A binder for this site on the beta-hydroxyacyl-ACP dehydratase from Caulobacteraceae has a mixed chemical problem to solve. The surface combines a partly hydrophobic helix, strands bearing both nonpolar and basic side chains, and loops rich in histidine and proline. Any polar group the binder covers gives up water and needs a new partner.

The target is: MTSAFTINPDHPALPGHFPGNPVAPGVVVVEHLIDALARAHPGRVCTGVRRMKFLRLLRPGETVQVSFGEAKADGITVKASVAGEPLVDGRLSLAPV

The starting design, a 63-residue minibinder, is: MKYYLRIGKHTLELTEEEYERYFREFFNPELAPPGMSVEEFRKWVRENGYEGFLSYAEFLEEQ

The two are predicted to dock like this:
Amino acid sequence: MTSAFTINPDHPALPGHFPGNPVAPGVVVVEHLIDALARAHPGRVCTGVRRMKFLRLLRPGETVQVSFGEAKADGITVKASVAGEPLVDGRLSLAPV
Amino acid sequence: MKYYLRIGKHTLELTEEEYERYFREFFNPELAPPGMSVEEFRKWVRENGYEGFLSYAEFLEEQ
């Protein structure tokens, strides 16, 4: 249960964040994690974020590896890394479609 | 009071605590000043030129 994504340097949340030093805001990472979840579990919908711990900064162009734990009735754990270095430790809430 | 976050095509329900915490954490907690209300933080973000974040991440309250 793994996937990968890279944040487009033209992402609309990046302008002004930060001049000369582009860093992906945490909300963009969350967006991509939810997109990955939808692909991995098409019968489920993410309804909230119970925990989201950012363990390093993410720059556009870096490849993020995403893994999900077992889907339970109310939620699923998510972990993400960049070249083996931890990026995210979180939990998303789920509901049946 | 209900609290929501809209990001891209997703709408998420948040608890009040999550709403207050994630506004700052999903921006960049190392750079966001501590101790601000949501309204104060929104003003600070706008005044400092971070309009992309405010246009993309919508933290909403509904009665």

All structures and outcomes here come from comparing computed models, not from measurement. The parent is the best design so far, and residues belong to the binder unless I call them the target's.

Carrying phenylalanine 26 to tyrosine and tyrosine 56 to aspartate, the binder is predicted to bind far worse than the parent, with no reliable placement. Phe26 in helix 1 normally sits against target Val27, Val30, Met52 and Phe54, while Tyr56 in helix 3 covers the target's His11 loop and hydrogen-bonds to its Glu31. A hydroxyl among nonpolar groups or a carboxylate beside another could each be responsible.

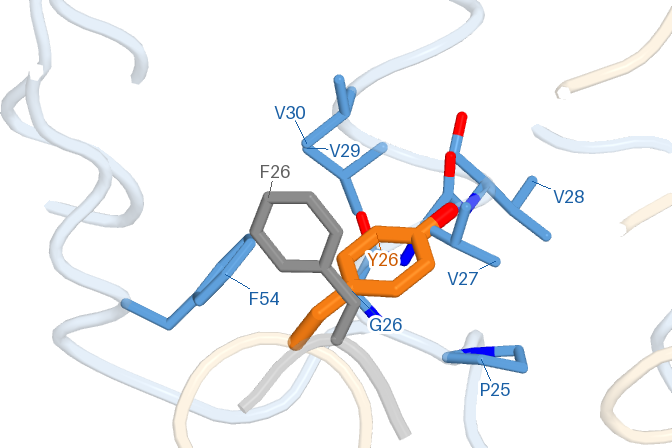
Phenylalanine 26 to tyrosine, overlaid on the parent's pose near target Val27, Val30 and Phe54, with the old side chain gray, the new one orange and target residues blue. Only one of the repeated predictions is pictured each time, with dashes for its possible hydrogen bonds; the text follows the consensus of the predictions, so the two can differ.

With glutamate 13 to aspartate and leucine 31 to phenylalanine, the modelled binder appears to bind far less tightly and has no dependable pose. In the parent, Glu13 pairs backbone to backbone with target Thr47, and loop residue Leu31 touches target Phe18. Aspartate is a poor strand former and might disturb that pairing, but this design cannot separate the substitutions.

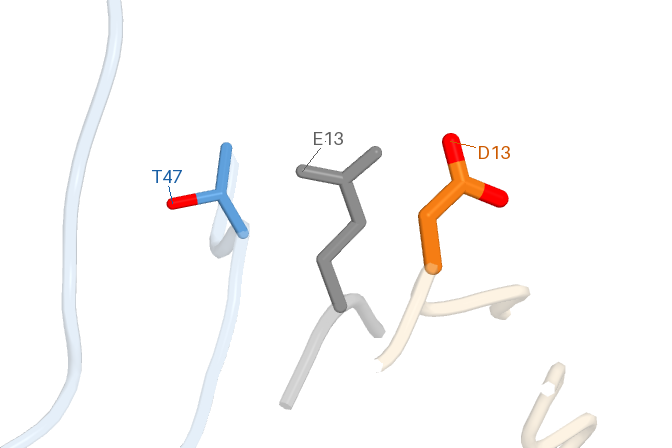
Glutamate 13 to aspartate beside target Thr47.

Under phenylalanine 27 to valine and phenylalanine 53 to methionine, the interface is expected to weaken. Val27 keeps the backbone hydrogen bond to target His17 but loses the ring's packing there. Met53 still meets target Pro25, while trading target Val27 for His17. Losing either aromatic surface may loosen the fit.

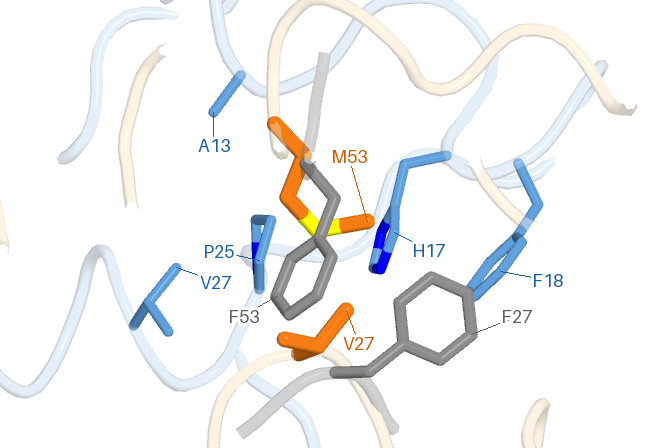
Phenylalanine 53 to methionine and phenylalanine 27 to valine near target His17, Pro25 and Val27.

Carrying leucine 31 to phenylalanine alone, the binder is predicted to bind better and becomes the parent. The larger ring keeps target Phe18 and reaches target Val23 and Leu57, plausibly burying more nonpolar surface. Nearby Asn28 gains contact with target His17 and a hydrogen bond to the backbone of target Gly26. The result makes Asp13 the likelier culprit in the earlier pair.

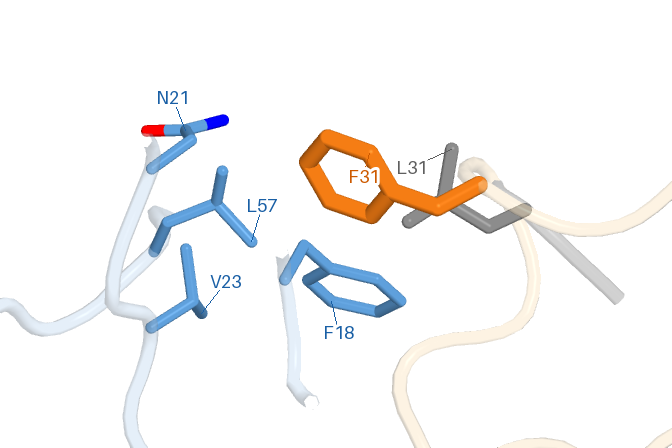
Leucine 31 to phenylalanine among target Phe18, Val23 and Leu57.

With phenylalanine 31 to methionine and tyrosine 50 to proline, computed binding is far looser. Met31 retains only target Phe18, Pro50 retains only target Gly16, and Phe27 loses its hold on target His17 and Phe18. Besides the missing rings, proline may distort helix 3.

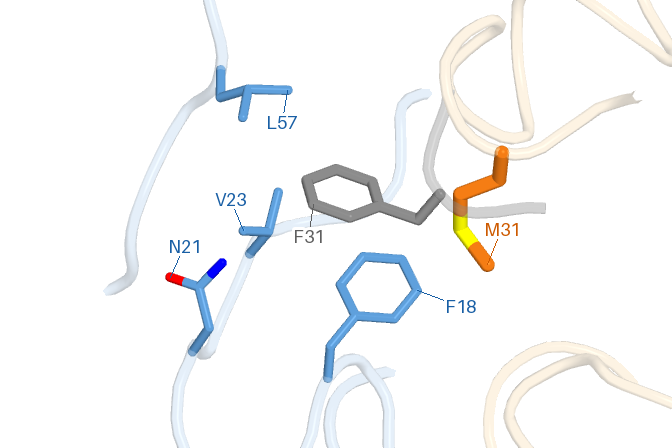
Phenylalanine 31 to methionine near target Phe18, Val23 and Leu57.

Under tyrosine 22 to arginine and glutamate 25 to lysine, the predicted interface becomes far weaker and its geometry uncertain. In the parent's helix 1, Tyr22 hydrogen-bonds to the backbone of target Val49, Arg50 and Arg51, while Glu25 just grazes target Met52 and Phe54. Removing the tyrosine and adding positive charge beside this basic strand are both plausible costs.

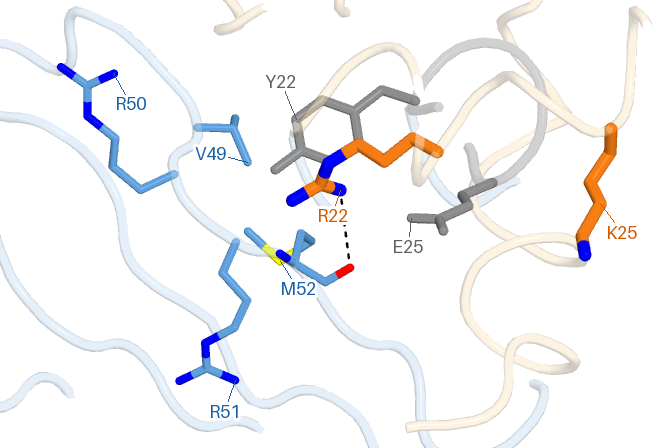
Tyrosine 22 to arginine and glutamate 25 to lysine along target Val49 through Met52.

Carrying valine 45 to leucine and glycine 52 to asparagine, the binder is predicted to bind better, and both substitutions go forward. Gly52 hardly reaches the target, whereas Asn52 hydrogen-bonds to the backbone of target Pro12, Ala13 and Pro15, a natural job for an amide. Tyr50 gains a bond to target Gly16, though Phe27 loses its bond to target His17. Position 45 makes no lasting contact either way, but an indirect contribution remains possible.

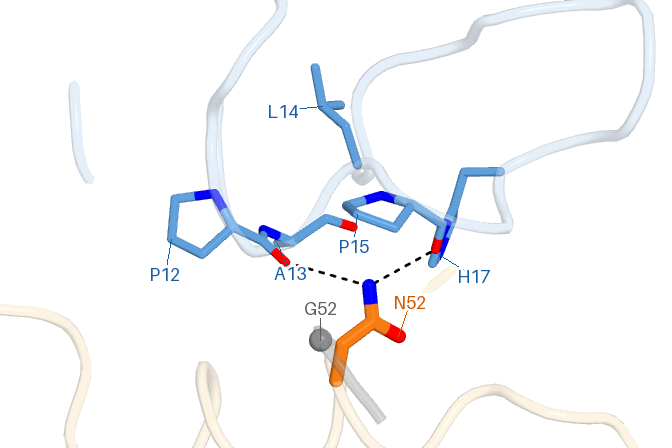
Glycine 52 to asparagine beside target Pro12, Ala13 and Pro15.

With phenylalanine 27 to tyrosine and asparagine 52 to valine, the binder appears in the model to bind far less tightly, and it shifts on the target. Valine's side chain cannot replace the amide's hydrogen bonds, and Tyr27 leaves target His17 to merely brush target Val27. Tyr22 also loses its bonds to the target strand.

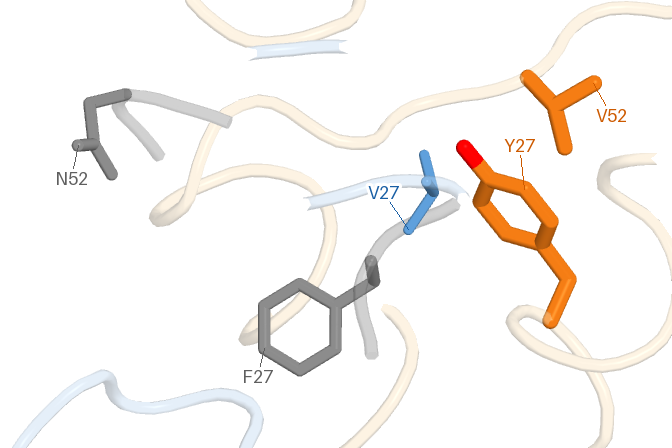
Asparagine 52 to valine and phenylalanine 27 to tyrosine near target Val27, with the parent overlaid on the new pose.

Under leucine 14 to phenylalanine, the interface is expected to become far weaker. This strand 2 position goes from skimming target Val49 and Arg50 to resting on the valine. However, Glu13 loses its hydrogen bond to target Arg50, and Tyr22 trades bonds to target Val49 and Arg51 for one to target Met52. The added bulk seems to displace more valuable interactions.

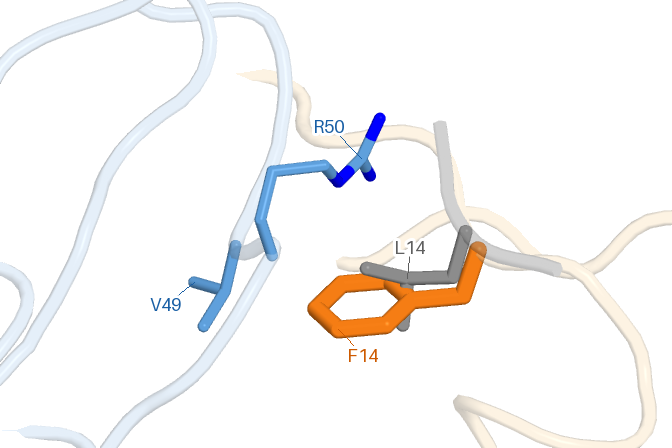
Leucine 14 to phenylalanine beside target Val49 and Arg50.

Carrying tyrosine 4 to phenylalanine and glutamate 25 to tyrosine, the binder is predicted to bind better, giving a new parent. Where glutamate made only glancing contact, Tyr25 lies against target Lys53 and Phe54 and hydrogen-bonds to the latter's backbone, which suits a ring with a polar tip. Position 4 has no consistent target contact. Phe27 recovers its bond to target His17, while Tyr22 loses those to target Arg50 and Arg51, and Phe31 leaves target Phe18.

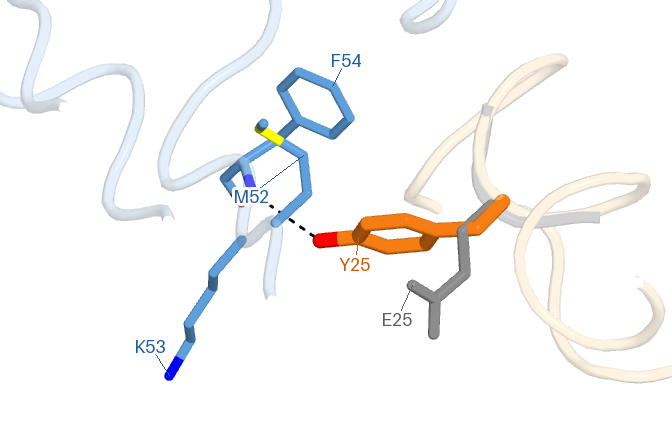
Glutamate 25 to tyrosine beside target Met52, Lys53 and Phe54.

With glutamate 18 to aspartate and tyrosine 56 to asparagine, predicted binding is far less tight, and no trustworthy pose emerges. The parent's Glu18 forms a salt bridge with target Arg50, and Tyr56 spans target His11, Ala13, Val27, Val28 and Glu31. Both replacements are shorter and may fail to reach these partners.

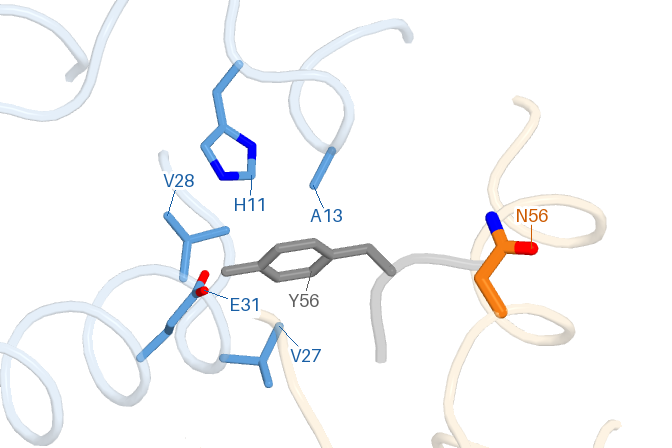
Tyrosine 56 to asparagine, overlaid on the parent's pose near target His11, Val27 and Glu31.

Under glutamate 13 to aspartate and phenylalanine 26 to tyrosine, the computed interface becomes far weaker, without a settled arrangement. Each substitution has already appeared in a poor design. Strained pairing with target Thr47 and a hydroxyl buried near target Val30 remain reasonable suspects, though neither is tested alone.

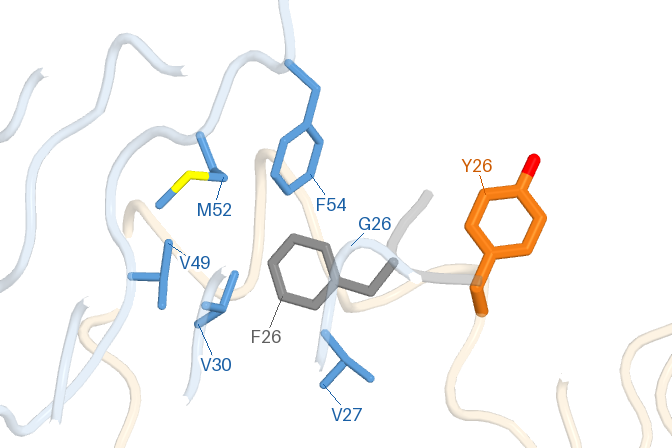
Phenylalanine 26 to tyrosine, overlaid on the parent's pose among target Val27, Val30, Met52 and Phe54.

Carrying tyrosine 25 to glutamate, the binder is predicted to bind worse than the parent. This reversal gives up the packing on target Lys53 and Phe54, and restored hydrogen bonds from Tyr22 and Asn52 do not compensate. Because Phe4 stays, the comparison isolates a benefit from Tyr25.

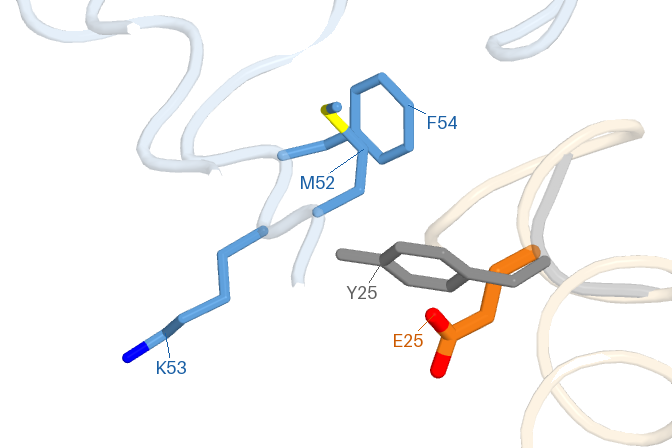
Tyrosine 25 to glutamate near target Met52, Lys53 and Phe54.

With proline 29 to isoleucine and asparagine 52 to valine, the modelled binder appears to hold on far less tightly and changes position. Pro29's loop contacts with target Phe54 and Leu57 vanish, as do Asn52's bonds to target Pro12 and Pro15. Tyr22 and Tyr25 also lose hydrogen bonds. Both Val52 designs shift, suggesting that valine fits poorly here.

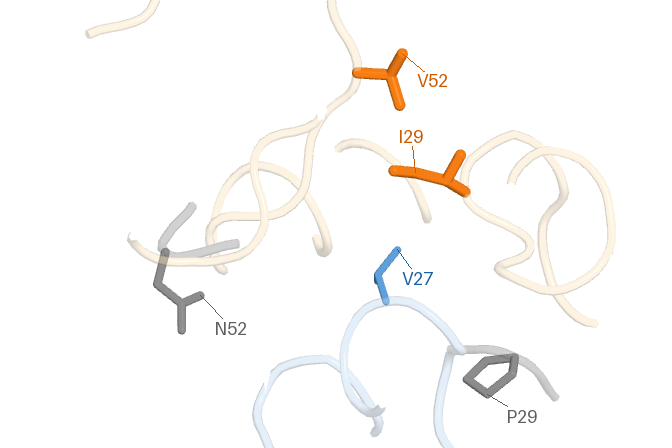
Asparagine 52 to valine and proline 29 to isoleucine with target Val27, the parent overlaid on the new pose.

Under leucine 5 to lysine and glutamate 18 to lysine, the interface is expected to weaken greatly, and the binder cannot be placed reliably. Lys18 puts a like charge where the salt bridge to target Arg50 was. Leu5 in strand 1 scarcely meets target Val27, so lysine there might instead harm the binder's own fold.

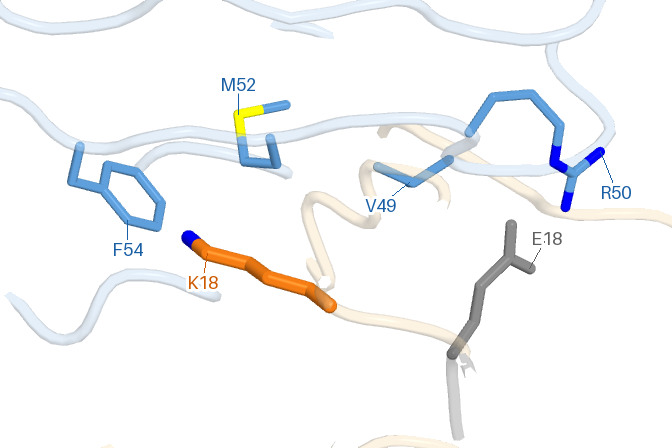
Glutamate 18 to lysine, overlaid on the parent's pose near target Val49 and Arg50.

Carrying isoleucine 7 to leucine and phenylalanine 26 to glutamine, the binder is predicted to bind far worse, again with an uncertain pose. Ile7 in strand 1 and Phe26 both cover target Val27 and Val30 in the parent. A polar amide probably suits this greasy patch poorly, and leucine's different branching may add to the cost.

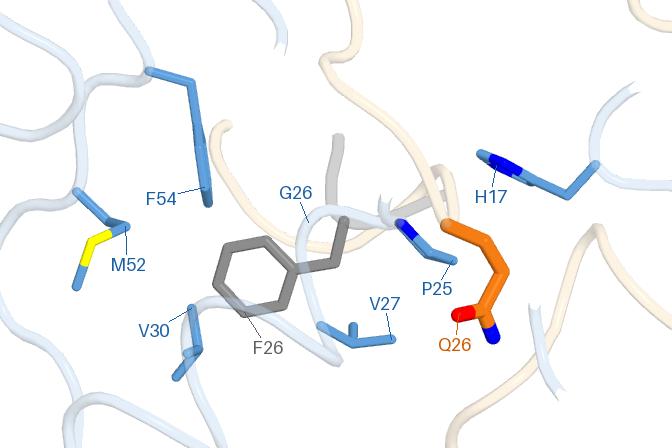
Phenylalanine 26 to glutamine among target Val27, Val30, Met52 and Phe54.

With leucine 12 to alanine and glutamate 18 to arginine, the modelled binder appears to bind far less tightly, and its position is unclear. Leu12 in strand 2 fits against target Ile34, Cys46, Thr47 and Gly48, a space alanine probably cannot fill. Repulsion between Arg18 and target Arg50 may also contribute.

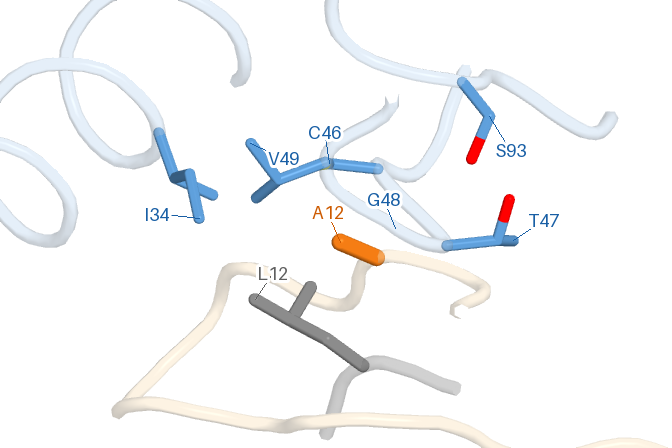
Leucine 12 to alanine, overlaid on the parent's pose near target Ile34, Cys46, Thr47 and Gly48.

Under isoleucine 7 to phenylalanine and phenylalanine 27 to isoleucine, the predicted interface becomes far weaker, with no convincing placement. A ring at position 7 may crowd target Val27, Val30 and Glu31, while Ile27 may not reproduce the aromatic packing on target His17 and Phe18.

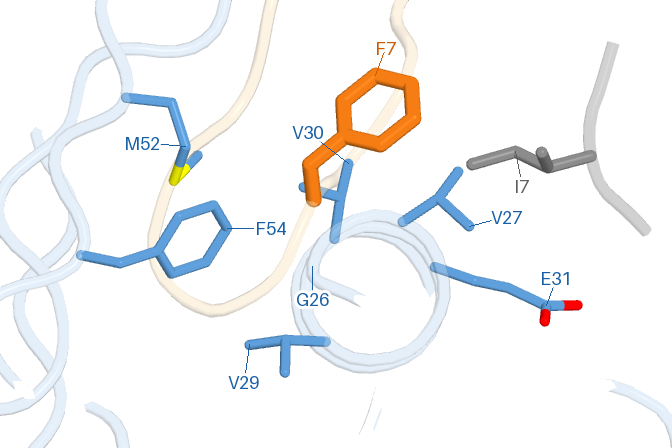
Isoleucine 7 to phenylalanine, overlaid on the parent's pose near target Val27, Val30 and Glu31.

The best design overall carries Phe4, Tyr25, Phe31, Leu45 and Asn52, and is predicted to bind far better than the start.

Its sequence is: MKYFLRIGKHTLELTEEEYERYFRYFFNPEFAPPGMSVEEFRKWLRENGYENFLSYAEFLEEQ

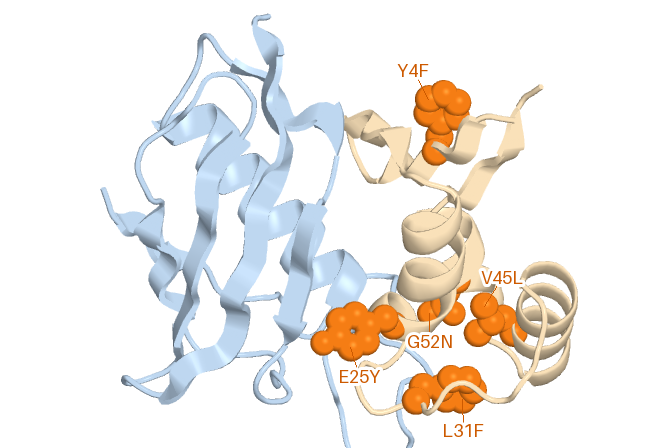
The final complex, with the target pale blue, the binder pale orange and the side chains that differ from the start as orange spheres.

For this target, the predictions favor closely fitted hydrophobic residues along its helix: Ile7, Phe26, Phe53 and Tyr56 around target Val27, and Leu12 against target Ile34. Around these they favor partners for exposed target backbone, supplied by strand pairing at Glu13, tyrosines at 22, 25 and 50, and an amide at 52, along with glutamate at 18 facing target Arg50. Phe27 and Pro29 cover the neighboring loops. The best isolated gains come from Tyr25 and Phe31, although the latter's contacts fade in the final model.

They disfavor extra bulk at 14 and, on the weaker evidence of paired substitutions, polar groups at 26, positive charge facing the target's basic strand, aspartate at 13, valine at 52 and short side chains at 12 or 56.